User: The target is a bacterial PTS EIIB type-4 domain-containing protein, possibly just one domain of it. Where does this 66-residue minibinder sit on it?

Target sequence: MVLVRIDDRLLHGQIVEAWVPYCKATCIIVANDEAKKNRVQRLAIESCASRTLTVKVDAVEESVQDAGSEALERERIIVLFSTLKDLIHAYDRGFRFSCINIGNIHHNGFGKQLAKSVYIDKEDEDIIKNLVSLGIDLDIRAVPWDKPVKVMG

Starting binder: MNKYLLRLLIEKLKNALREIENADGEEREELIKKAKKLIKIIYEYRKEEEEEEEKKKKKKKKKKNQ

Reply: The site includes a target helix bearing R39, V40, A44, I45, S47 and C48, and a neighboring stretch with R9, H12, G13 and V16. The binder meets it with Y4, L5, L8, L9 and K12 from helix 1, and I41, E44, Y45 and E48 from helix 2. All structures and binding effects here are computed, not measured.

User: What do E11W and E48D do to the binder?

Reply: Together they are predicted to stabilize the complex. Binder E11 has no steady partner, while W11 grazes target E17. Binder residue 48 rests on target V40 with either acid. Removing a negative charge near target E17 may help, though neither mutation is tested alone. Both enter the parent sequence, the best design so far, on which new mutations are made.

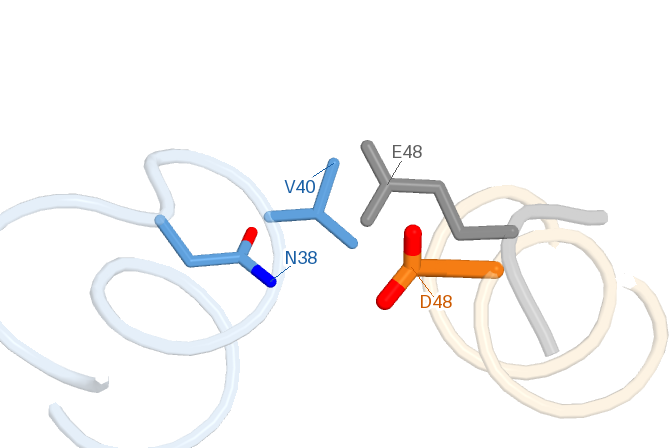
E48D beside target N38 and V40, with the old side chain gray, the new one orange and target residues blue. Each close-up shows one of several predicted models, with close polar atoms joined by dashes; a bond that most other predictions lack is treated as absent in the text.

User: What about N2P with E19D?

Reply: Predicted affinity is far lower, so the parent sequence stays. Binder N2, in the opening loop, hydrogen bonds to the backbone of target R9, and binder E19 in helix 1 just reaches target R51. The mutant has no reliable placement. Proline cannot donate a hydrogen bond and restricts the backbone, which may explain the loss.

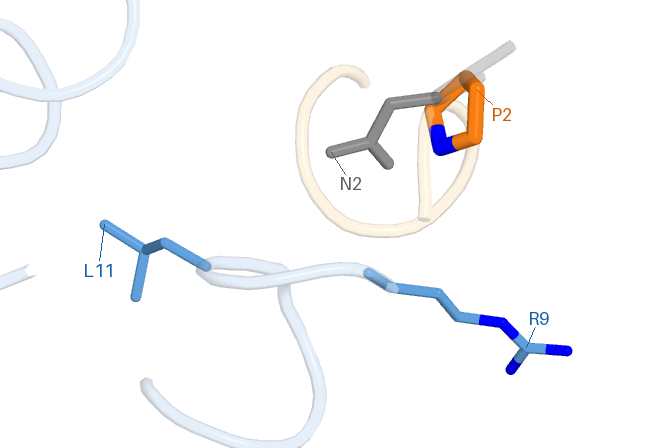
N2P overlaid on the parent pose, near target R9 and L11.

User: And Y4N, K12R and E19S?

Reply: This design greatly underperforms in silico and is dropped. In the parent sequence, Y4 lies against target R9 and H12, K12 touches target C48 and hydrogen bonds to its backbone and that of A49, and E19 is peripheral. The new contacts are uncertain, but asparagine probably cannot replace the broad face of an aromatic ring.

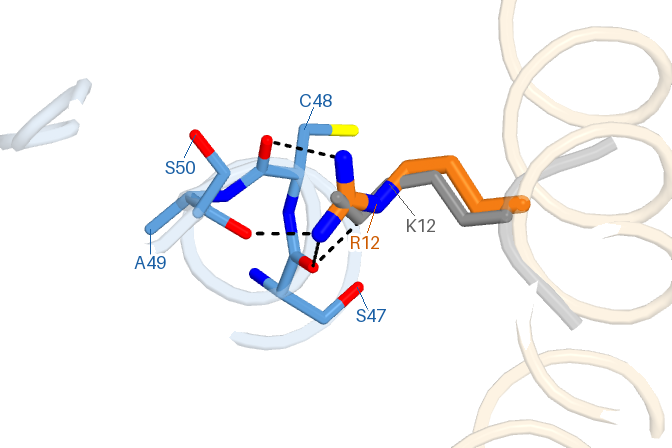
K12R with target S47, C48, A49 and S50.

User: How do L5F and L8G fare?

Reply: They are predicted to destabilize the complex severely, and neither is kept. Binder L5 rests on target A44, while binder L8 nestles among target H12, G13, V16 and C48. No dependable pose emerges for the mutant. Glycine would empty that niche and tends to weaken helices, and phenylalanine may crowd its surroundings.

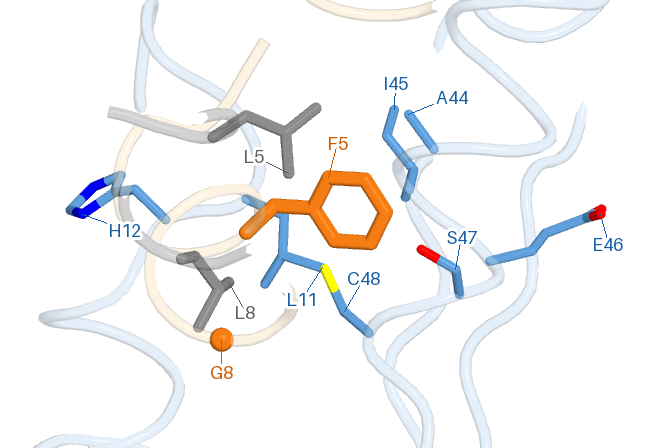
L5F and L8G overlaid on the parent pose, near target H12, A44, I45 and C48.

User: What happens with K3P, L5T and D48Q?

Reply: Predicted affinity decreases sharply, leaving the parent sequence unchanged. There, K3 has no consistent partner, L5 meets target A44 and D48 meets target V40. The mutant cannot be placed with confidence. Proline may distort the start of helix 1, and threonine is more polar and less suited to a helix than leucine.

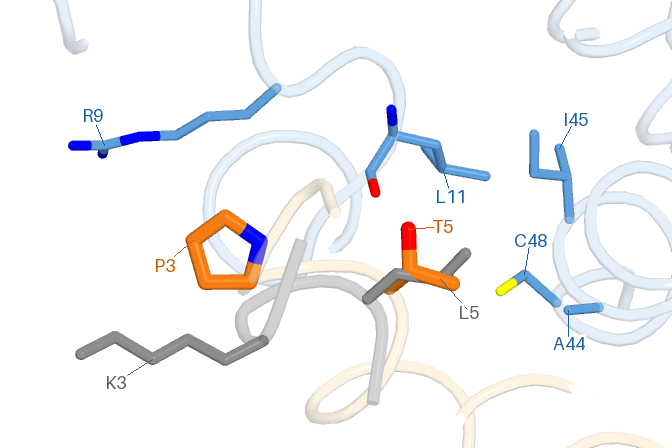
L5T and K3P overlaid on the parent pose, near target R9, A44 and I45.

User: What about L5V and E44M?

Reply: Predicted affinity increases, and both join the parent sequence. Binder residue 5 moves from target A44 to Q41. In helix 2, E44 gives up a salt bridge to target R39, and M44 instead lies across target R39, V40 and L43, a largely nonpolar surface that plausibly suits flexible methionine.

The pose also shifts. Binder L8 leaves target V16 and gains A44 and I45, and binder W11 reaches target G13. Binder K12 loses its hydrogen bond to target A49, and binder I41 leaves target A44. Either mutation could drive this.

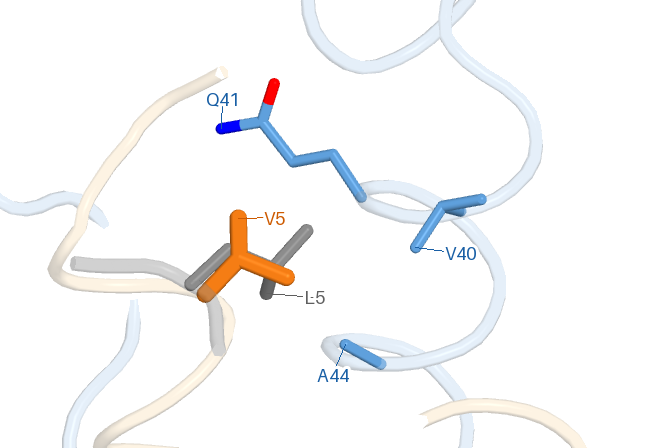
L5V near target V40, Q41 and A44, with the old binder overlaid on the new pose.

User: How do Y4G and I41A compare?

Reply: The pair underperforms badly in silico and is discarded. Binder Y4 leans on target R9, and binder I41 in helix 2 on target L43. Although the mutant's pose is unresolved, trimming both side chains probably removes packing from both helices at once.

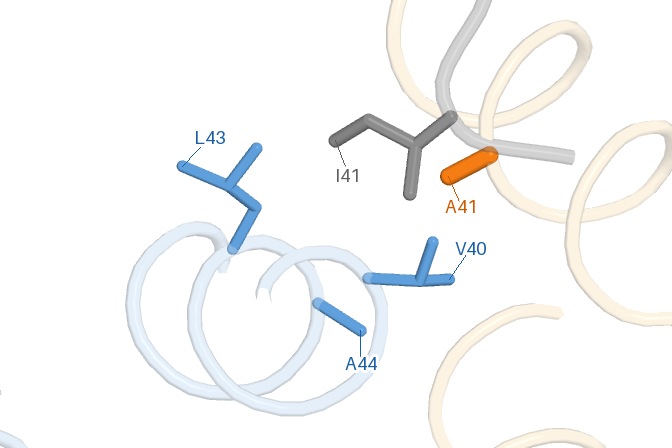
I41A with target V40, L43 and A44.

User: And V5R with L8F?

Reply: Predicted affinity is much lower, so neither carries forward. Binder V5 touches target Q41, and binder L8 fits among target H12, A44, I45 and C48. There is no trustworthy mutant pose, but a rigid ring may fit that space poorly, and arginine adds bulk and charge close by.

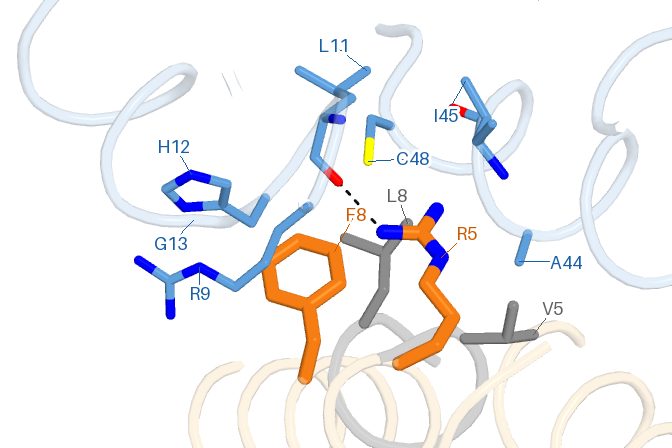
L8F and V5R with target R9, H12, A44, I45 and C48.

User: What do L8Q and L38Y do?

Reply: They are predicted to destabilize the complex greatly and are set aside. Binder L8 fills its mostly nonpolar niche, whereas L38 in helix 2 only brushes target S47. The mutant's contacts are unknown. Burying a glutamine amide without hydrogen bond partners would be costly, though the tyrosine may also contribute.

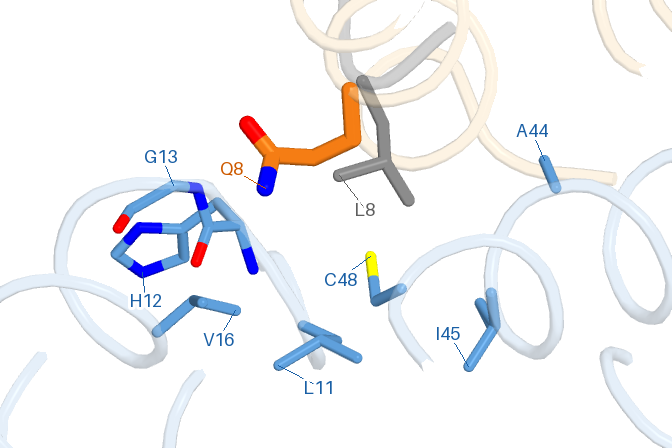
L8Q overlaid on the parent pose, near target H12, A44, I45 and C48.

User: What about Y4Q and L9R?

Reply: Predicted affinity decreases steeply, and the parent sequence stands. Its Y4 contacts target R9, and its L9 covers target A44. The mutant finds no convincing pose. Plausibly, losing the ring weakens one contact, while a charged arginine is a poor partner for alanine's methyl group.

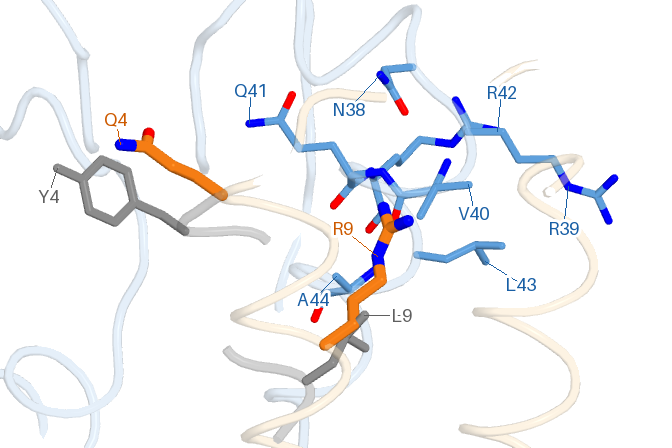
L9R and Y4Q overlaid on the parent pose, near target V40, Q41 and A44.

User: How about M1Q, Y4I and K34I?

Reply: In silico, this design underperforms by a wide margin and is not kept. Binder M1 in the opening loop touches target N38, binder Y4 meets target R9, and K34 in helix 2 has no steady contact. The new arrangement is uncertain, but the result hints that hydrophobicity alone is insufficient at position 4.

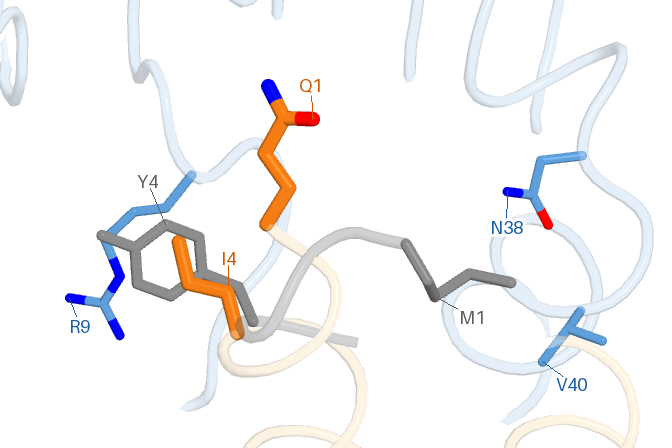
Y4I and M1Q with target R9, N38 and V40.

User: What comes of N2K and K37Y?

Reply: This design outperforms the parent sequence in silico and replaces it. Binder N2 only skims target Q41, whereas K2 forms a salt bridge with target E34. In helix 2, residue 37 goes from no steady contact to a light touch on target L43. Binder Y4 also gains a hydrogen bond to target Q41. The new polar contacts are a likely reason, though the mutations are not separated.

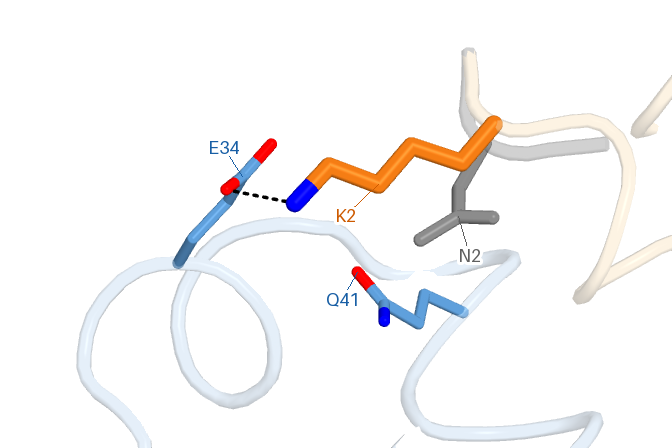
N2K with target E34 and Q41.

User: And K12L, N15K and D48Q?

Reply: Predicted affinity is higher, and all three carry forward. Binder K12 contacts target C48, while L12 covers both S47 and C48, small residues that may prefer a nonpolar neighbor. Binder residue 15 still just grazes target E17, and binder residue 48 adds a faint touch on target N38 to one on V40. Elsewhere, binder K34 gains hydrogen bonds to the backbone of target S47 and A49. No single mutation can take the credit.

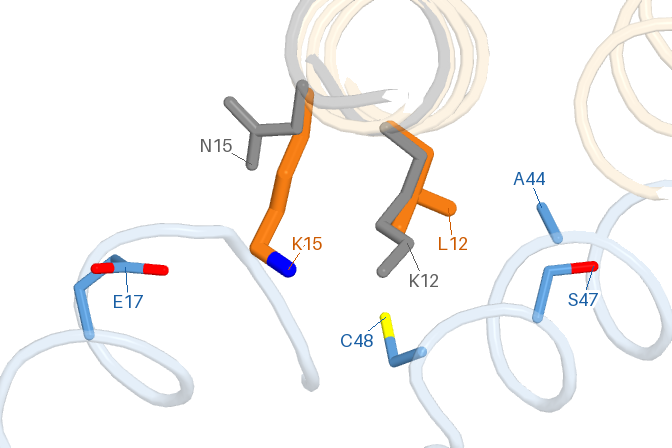
K12L and N15K with target E17, A44, S47 and C48.

User: What do L9I and I41L do?

Reply: Predicted affinity is essentially unchanged, so the parent sequence is retained. Binder residue 9 still sits on target A44 and binder residue 41 on target L43, although binder M44 loses its contact with L43. Both positions seem to tolerate a similarly sized aliphatic side chain.

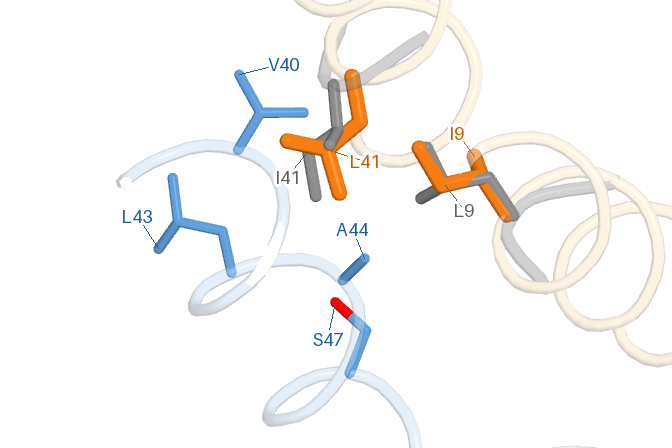
I41L and L9I with target V40, L43, A44 and S47.

User: What about L8H and L12F?

Reply: They are predicted to destabilize the complex strongly and are dropped. Binder H8 keeps target H12 but loses leucine's contacts with A44, I45 and C48. Binder F12 keeps target C48 and trades S47 for V16. Binder W11 loses target V16, and binder M44 loses target R39. New contacts appear, a salt bridge from binder K15 to target E17 and packing of binder I41 against target A44, but apparently cannot offset the disrupted center.

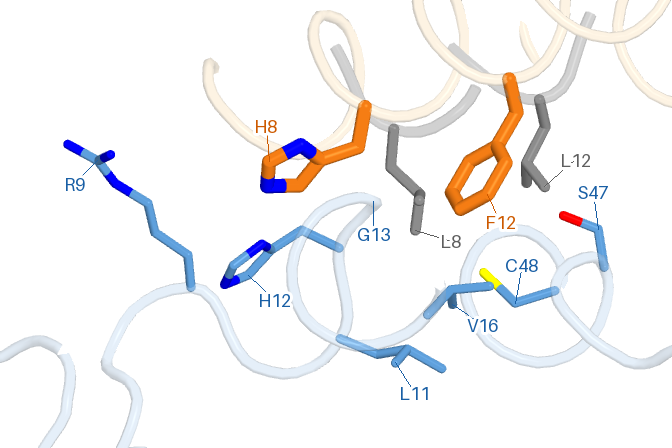
L8H and L12F with target H12, V16, S47 and C48.

User: And M1E, Y4F and Y37W?

Reply: Predicted affinity is lower, and the parent sequence stays. Binder M1 rests on target V40, but E1 has no steady partner. Binder F4 still meets target R9 but lacks the hydroxyl, and the hydrogen bond to target Q41 disappears, as does the salt bridge from binder K2 to target E34. These losses seem to outweigh firmer packing of binder W37 on target L43 and binder Q48 on target V40.

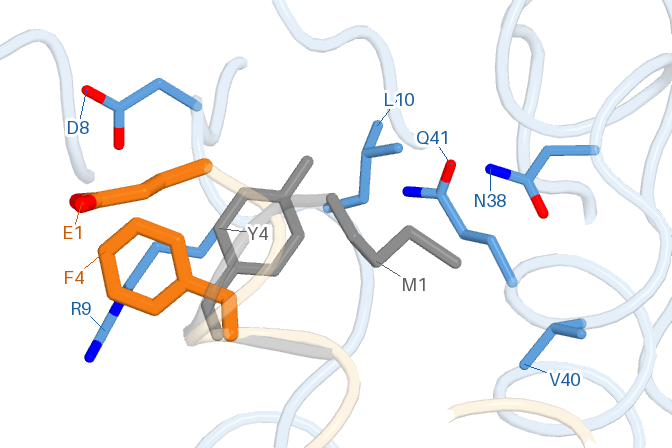
Y4F and M1E with target R9, N38, V40 and Q41.

User: Which design is best overall?

Reply: The one carrying N2K, L5V, E11W, K12L, N15K, K37Y, E44M and E48Q relative to the start. Its predicted affinity is far higher than the starting binder's, and its interface is modelled with confidence.

Final binder: MKKYVLRLLIWLLKKALREIENADGEEREELIKKAKYLIKIIYMYRKQEEEEEEKKKKKKKKKKNQ

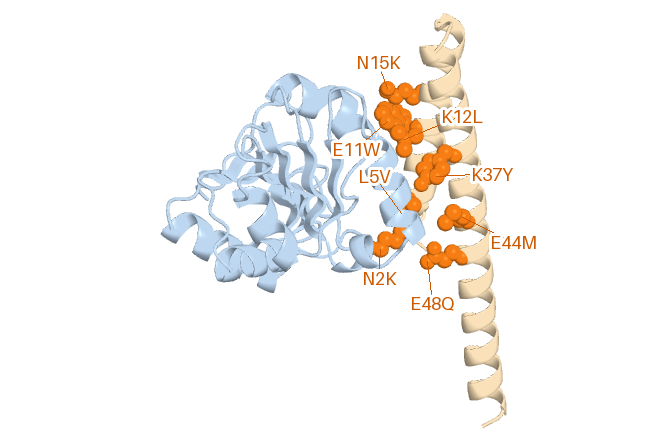
The final complex, with the target pale blue, the binder pale orange and side chains that differ from the start as orange spheres.

User: What does this target want from a binder?

Reply: The predictions favor leucine at binder position 8, against target H12, A44, I45 and C48, and tyrosine at position 4, against target R9 and hydrogen bonded to Q41. Every design replacing either underperforms in silico, though always with other mutations present.

Around these, they favor aliphatic residues at binder positions 5, 9, 12 and 41, methionine at 44 over target R39, V40 and L43, and tryptophan at 11 against target G13, V16 and E17. Binder M1 and Y45 cover target V40. At the edges, binder K2 pairs with target E34, and binder K34 bonds to the backbone of target S47 and A49.

They argue against glycine, polar or aromatic residues at binder position 8, losing the ring at 4 and, more tentatively, proline near the N-terminus or arginine on the packing face of helix 1.